# Designing an antibody Fv against UPF0102 protein DCZ84_01225

The target is UPF0102 protein DCZ84_01225 from the Parcubacteria group.

Target sequence: MSDTKKQKIGALGEEHVATELIRRGHKIVDRNYCKPWGELDIVSMHENCIHFIEVKTVTRVTSSPHDYEAFENIHPWKRKRLGRIVRTYLLDKRIGDSIDWQIDAVSVTLDPDGGLLAMDFLEDIIL

Starting heavy (VH) and light (VL) chains, each numbered sequentially: VH: QVQLVQSGPEVKKPGTSMKISCKASGFTFDLHKIQWVRQARGQRLEWIGWIKRFSGRTNYAQKFQERVTITRDMSTSTAYMELSSLRSEDTAVYYCAAIKRFGFLTYYWGQGTLVTVSS VL: DIQMTQSPSSLSASVGDRVTITCRASQSVYFQLNWYQQKPGRAPKLLIYAAASLQSGVPSRFSGSGSGTDFTLTISSLQPEDFATYYCQQYYKLKFTFGQGTKLEIK

Here is the predicted structure of the unmutated complex.
Amino acid sequence: MSDTKKQKIGALGEEHVATELIRRGHKIVDRNYCKPWGELDIVSMHENCIHFIEVKTVTRVTSSPHDYEAFENIHPWKRKRLGRIVRTYLLDKRIGDSIDWQIDAVSVTLDPDGGLLAMDFLEDIIL
Amino acid sequence: QVQLVQSGPEVKKPGTSMKISCKASGFTFDLHKIQWVRQARGQRLEWIGWIKRFSGRTNYAQKFQERVTITRDMSTSTAYMELSSLRSEDTAVYYCAAIKRFGFLTYYWGQGTLVTVSS
Amino acid sequence: DIQMTQSPSSLSASVGDRVTITCRASQSVYFQLNWYQQKPGRAPKLLIYAAASLQSGVPSRFSGSGSGTDFTLTISSLQPEDFATYYCQQYYKLKFTFGQGTKLEIK
């Protein structure tokens, strides 16, 4: 699979997540916030809480059973990088200690044509 | 370094309520949640629930849902756990424990509070 | 609710032994699993987080492995201070559940 195709699949997955967040009443605040030491996929606001949302998108080549690989992109080594970029965001946007925030992980499974097969949220993860 | 100091031991009669405090001091900026766990003598650790520090939102184990109330006071950095309609099987050591925003789960525990429920 | 089952419930071992304790979840918790050591009259102490990550200050003889539903805590060479009760805890989806514990005693 080419790098461009992988980028398009990832972007499609993120669009599905953004749509679902809006349906749940989130306001999308930022997308693809990037620094040399890390990136944030989606940042949203919901019920006076900032959500840092990490999206993992996979493509299922067949209509096989549910994928147990969900959330494998949240590994211990990634914790430090994610924590670092979240701290950067909070400082960059001058978000003080009075505003609540959390980290969510979302796993998106697409069919080969980009159709949504599954979307699983793991809210308020502890790193 | 975060320090969690709990209120002292209590002896209660069945049918009454108890309320335990858990004061956080030191590095409290990084606290995300305070959770409560209990352990009866010779039994497993049993999760009761947590409270999110900033919002005050709670989550309780189903077993305790009808009898437990967890609250917090931001000005004193203190969380409270109240258990009502006490029974003899509620005799246990009750612990609070911190959940940090980043890094390590449940690294700071209070010293424990023994609550004895007897007639 | 996710149930955590530890095995064995208790065991006896000698200083220097290799000890293995297992923990099984009733559904996948991925790698969101902690191991704790608890001595009588004391609060639990975190040993391993995220299934396999060693907590700072914990001796390297402790290690963790596994993911999904099956997890293992290993003590490579048992020391006198390691006699305690060991608990696993899952933290998947914001409700925490402890295993029933494994009591490790001196033979």

All structures and binding changes here are computer predictions, not laboratory measurements.

Variant 1. The mutations are heavy F102E/G103V, in CDR-H3. Heavy F102 rests against target G83, V86, R87 and W101, while heavy G103 grazes target L127. Computed binding is essentially unchanged, so the starting design stays. The pose shifts, the glutamate finds no stable partner, and the valine makes only faint contacts. Despite its many neighbors, the phenylalanine appears dispensable.

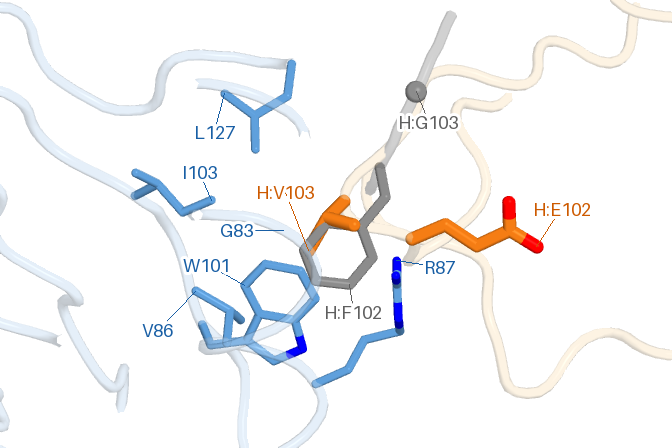
Heavy F102E/G103V near target V86, R87, W101 and L127, with old side chains gray, new ones orange and target residues blue. Only one of the repeated predictions is pictured each time, with dashes for its possible hydrogen bonds; the description keeps to bonds found in a majority of the models.

Variant 2. Heavy F29V/R101I/G103V/L105I changes four positions. Heavy F29, G103 and L105 touch target D97, L127 and I126, respectively, and heavy R101 pairs with target D100 and hydrogen-bonds to the target W101 backbone. The variant is predicted to bind more weakly and is dropped. Heavy I101 still lies against target W101, but its side chain cannot make polar bonds. Heavy H32 and K52 also lose bonds to target D124 and D100, though variant 1 tolerates that, so the cause is uncertain.

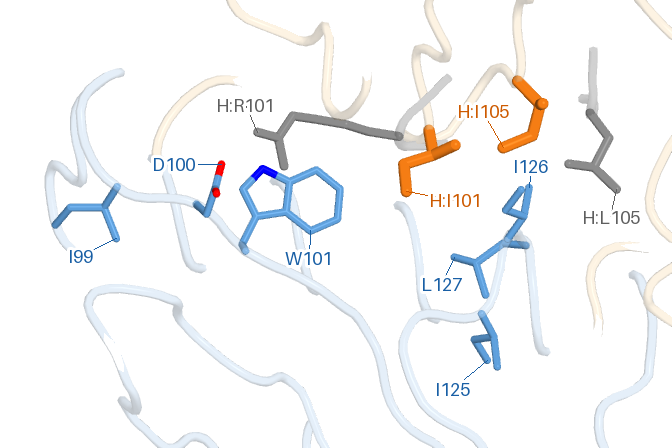
Heavy R101I/L105I with target D100, W101, I126 and L127.

Variant 3. Heavy K33V/S55N/R101Y comes with light Y49S. Originally, heavy K33 and R101 form salt bridges with target D124 and D100, heavy S55 skims target D100, and light Y49 leans on target R79. The variant scores level with the start and is not kept. The new valine and serine make no lasting contact. However, heavy N55 hydrogen-bonds to target D100, and heavy Y101 bonds to target D124 while covering target W101 and I126, plausibly offsetting the lost charge pairs.

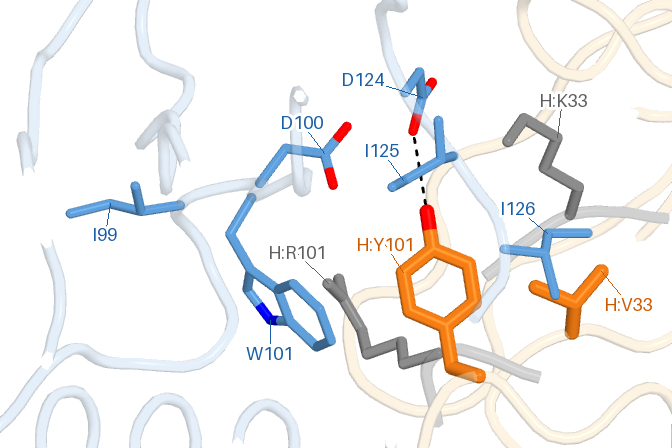
Heavy R101Y/K33V with target D100, W101, D124 and I126.

Variant 4. In heavy K52T/R101M, both original residues pair with target D100, and heavy K52 also reaches target D124 and Q102. Computed binding goes down sharply, and the variant is discarded. No reliable pose emerges, so the new contacts are unknown. Removing two positive charges from this acidic patch is a likely cause, although their separate costs cannot be told.

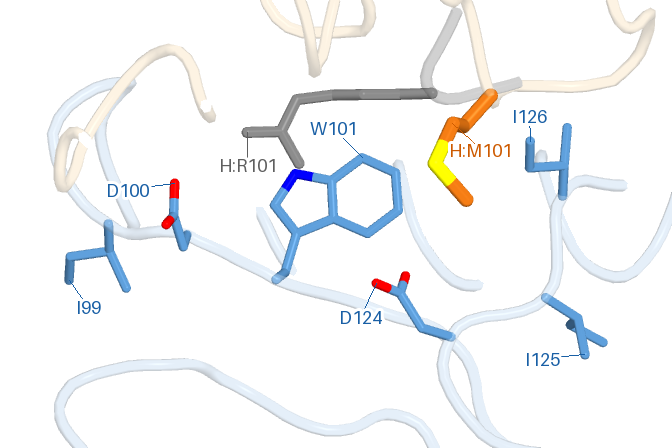
Heavy R101M with target D100, W101 and D124.

Variant 5. Heavy S55N/F102H/F104H is combined with light Y30V. Heavy S55 skims target D100, heavy F102 covers the patch around target V86, heavy F104 has no regular partner, and light Y30 meets target F71. The combination is predicted to improve binding and becomes the best design so far. The new side chains touch the target faintly at most, but the pose shifts: light Q32 gains a hydrogen bond to the target I126 backbone, and heavy R101 leaves target D100. The benefit may come from this repositioning rather than any one residue.

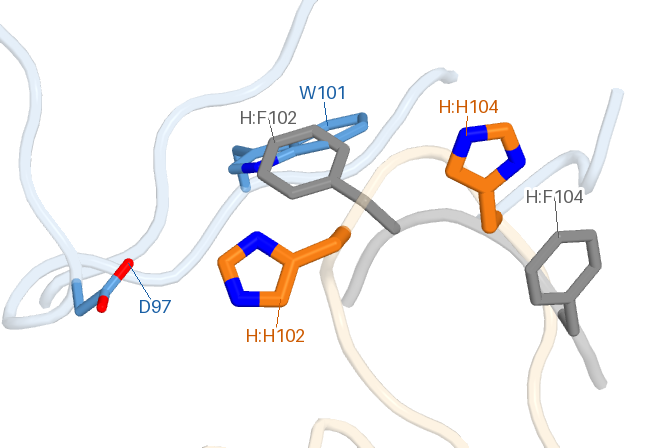
Heavy F102H/F104H near target D97 and W101, with the old binder overlaid on the new pose.

Variant 6. Next comes heavy D30S/G103L. In the current pose, heavy D30 sits close to target D97, and heavy G103 has no consistent contact. Computed binding goes up, and both mutations are carried forward. The serine has no steady partner, and the leucine just reaches target R87. Relief of repulsion between the two aspartates is a reasonable explanation, but the leucine may also contribute.

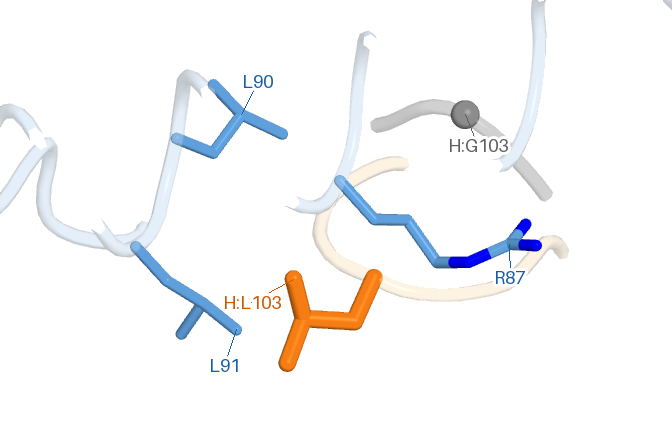
Heavy G103L near target R87, L90 and L91, with the old binder overlaid on the new pose.

Variant 7. Heavy L103N joins light Y92R/K93H/L94F. Light Y92 rests on target L122, while heavy L103, light K93 and light L94 only brush target R87, L122 and E123, respectively. This variant is expected to be a weaker binder, so variant 6 stands. Light R92 gains a salt bridge to target D67, yet light Q32 loses its backbone bond and heavy H32 leaves target D100. The new charge pair apparently cannot repay those losses.

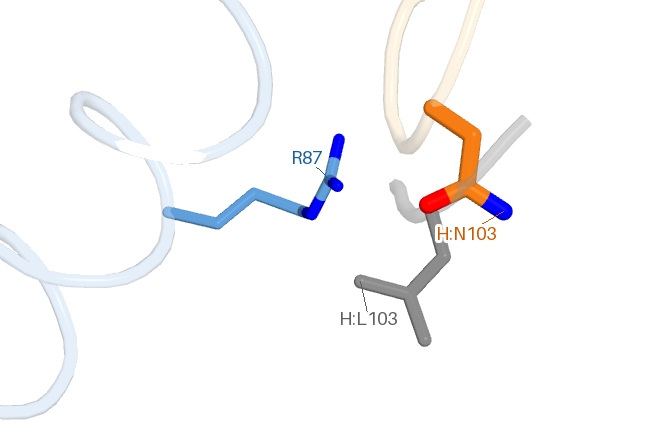
Heavy L103N beside target R87, with the old binder overlaid on the new pose.

Variant 8. Heavy L105I alters a leucine that lies against target I126. Predicted binding holds steady, and the leucine is retained. Isoleucine makes less contact there and heavy R57 loses a salt bridge to target E47, but heavy R101 gains hydrogen bonds to target W101 and I125. These changes may cancel.

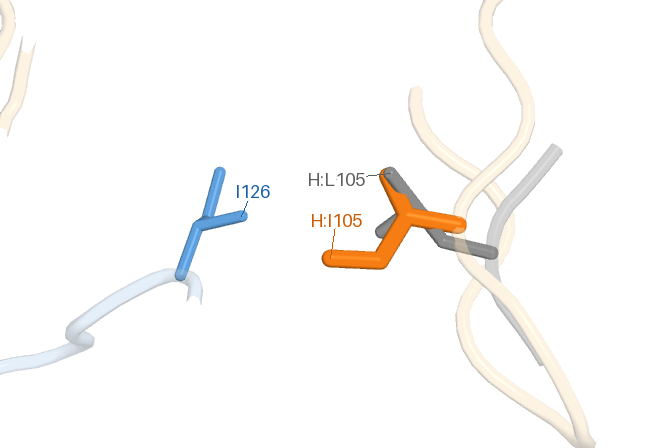
Heavy L105I beside target I126.

Variant 9. The mutations are heavy H32L/I99G and light V30Y/F31Y. Heavy H32 contacts target D100 and D124, heavy I99 has no stable partner, light V30 touches target F71, and light F31 spans target I74 and R79. The variant scores below the best design so far and is set aside. In a shifted pose, the tyrosines move to target D120, L122 and H75, heavy L32 loses contact, and the light Q32 bond disappears again. Leucine probably suits the two aspartates poorly, though the mutations cannot be judged separately.

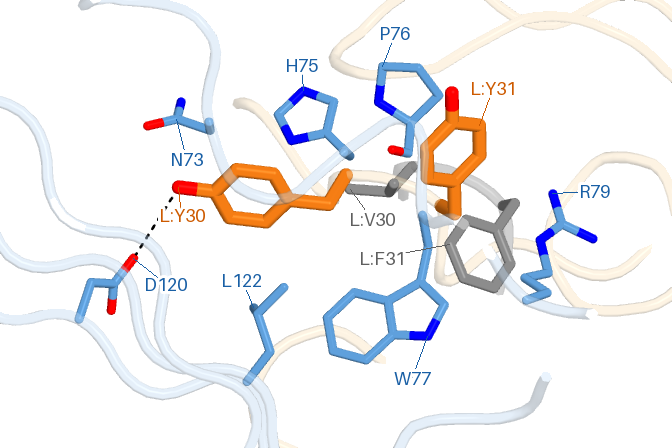
Light F31Y/V30Y with target H75, R79, D120 and L122.

Variant 10. Heavy F29K/L103F replaces residues that contact target D97 and graze target R87, respectively. Computed binding hardly moves, and neither mutation is adopted. The lysine lies against target D97 without forming a salt bridge, and the phenylalanine covers target R87 and L90. Extra contact with this helix seems to bring little.

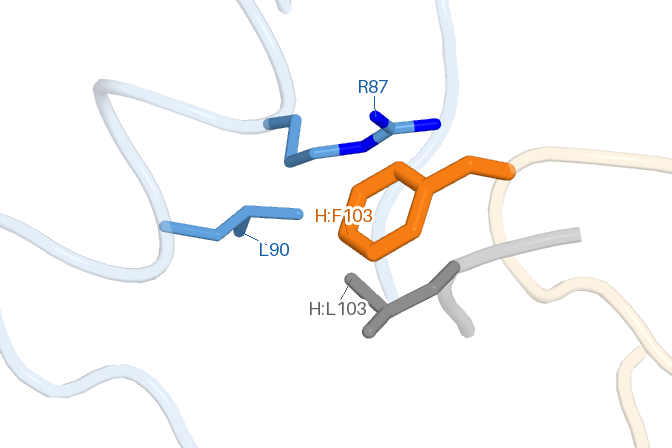
Heavy L103F with target R87 and L90, with the old binder overlaid on the new pose.

Variant 11. Light F31W enlarges the ring resting on target I74 and R79. The variant is predicted to bind about as tightly, so phenylalanine stays. Tryptophan preserves both contacts and adds a hydrogen bond to the target I126 backbone, while heavy F29 loses target D97. Either aromatic appears to fit.

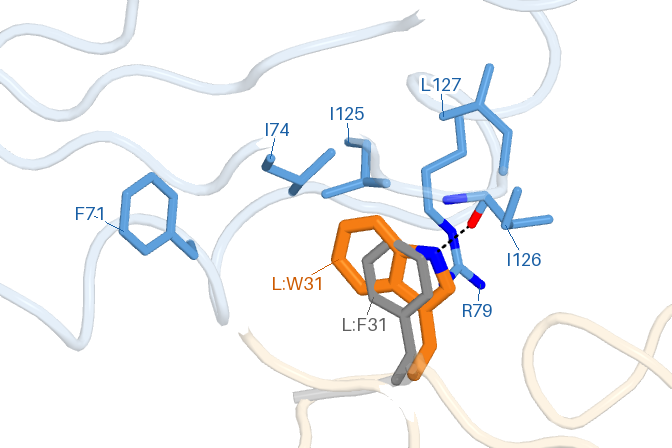
Light F31W with target I74, R79 and I126.

Variant 12. Heavy F29L/S30A accompanies light V30L/Y91T. Heavy F29 touches target D97, heavy S30 has no steady partner, and light V30 and Y91 meet target F71 and I126. The set is predicted to impair binding and is not kept. Light L30 still reaches target F71, but the other three make no lasting contact. As the pose shifts, target I126 loses both light Y91 and heavy L105, and uncovering this hydrophobic residue may explain the decline.

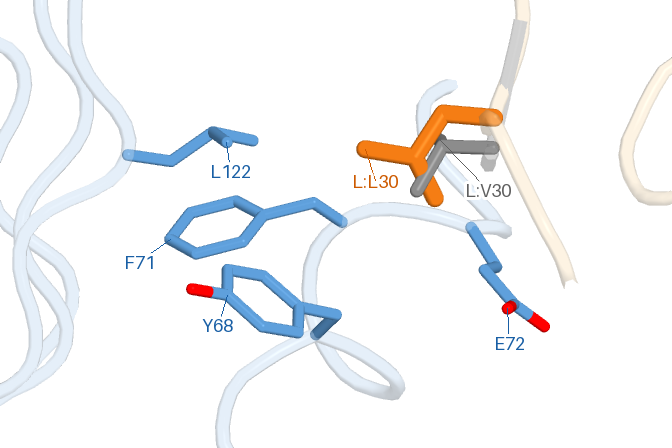
Light V30L with target F71, E72 and L122.

Variant 13. Light Y92S removes a ring that lies on target L122. The variant scores on a par with the best design so far, which remains variant 6. Serine scarcely reaches target L122, but light V30 now contacts it and light S28 hydrogen-bonds to target E72. These neighbors seem able to compensate.

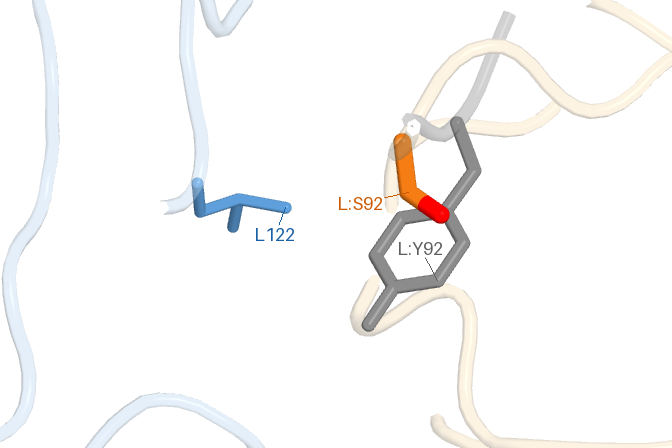
Light Y92S beside target L122.

Variant 14. Heavy F54V shrinks a CDR-H2 residue resting on target D100. The variant is predicted to bind more tightly, and the mutation is kept. Valine contacts both target N48 and D100, while heavy S30, K52 and R101 gain contacts with target S98, C49 and the I125 backbone, respectively. The smaller side chain probably lets the surrounding loops settle closer.

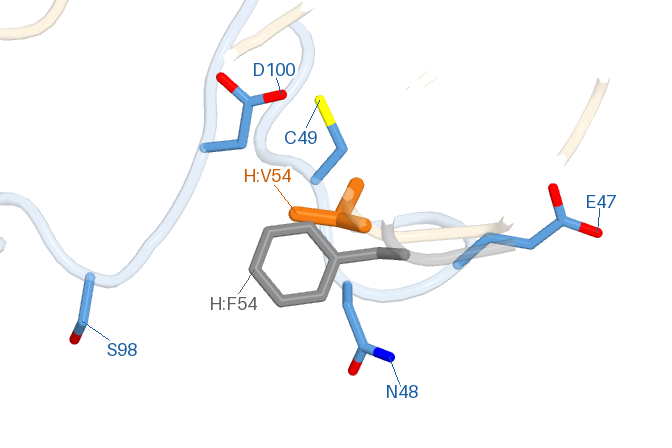
Heavy F54V with target N48, C49, S98 and D100.

The best design overall is variant 14, carrying heavy D30S/F54V/S55N/F102H/G103L/F104H and light Y30V. It is predicted to bind far more tightly than the start, although the modelled interface is only moderately confident.

Final sequences: VH: QVQLVQSGPEVKKPGTSMKISCKASGFTFSLHKIQWVRQARGQRLEWIGWIKRVNGRTNYAQKFQERVTITRDMSTSTAYMELSSLRSEDTAVYYCAAIKRHLHLTYYWGQGTLVTVSS VL: DIQMTQSPSSLSASVGDRVTITCRASQSVVFQLNWYQQKPGRAPKLLIYAAASLQSGVPSRFSGSGSGTDFTLTISSLQPEDFATYYCQQYYKLKFTFGQGTKLEIK

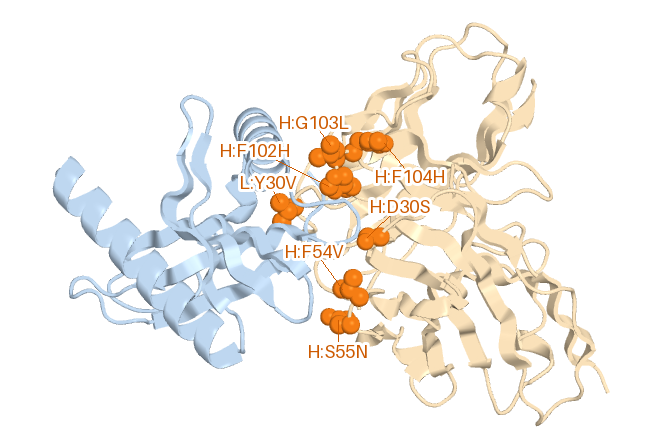
The final complex, with the target pale blue, the binder pale orange and side chains that differ from the start as orange spheres.

Against this target, the predictions favor polar and positive side chains around target D100, Q102 and D124, supplied by heavy H32, K33, K52 and R101. They also favor hydrophobic cover for target I126 from heavy L105 and light Y91, with light Q32 bonding to its backbone. An aromatic at light 31 suits target I74 and R79.

The clearest single preference is for compact valine over phenylalanine at heavy 54. A neutral residue at heavy 30, near target D97, also appears helpful, while heavy 102 and light 92 need no large ring. The predictions argue against removing the charges at heavy 52 and 101 together, and more tentatively against uncovering target I126 or placing an acid beside target D97.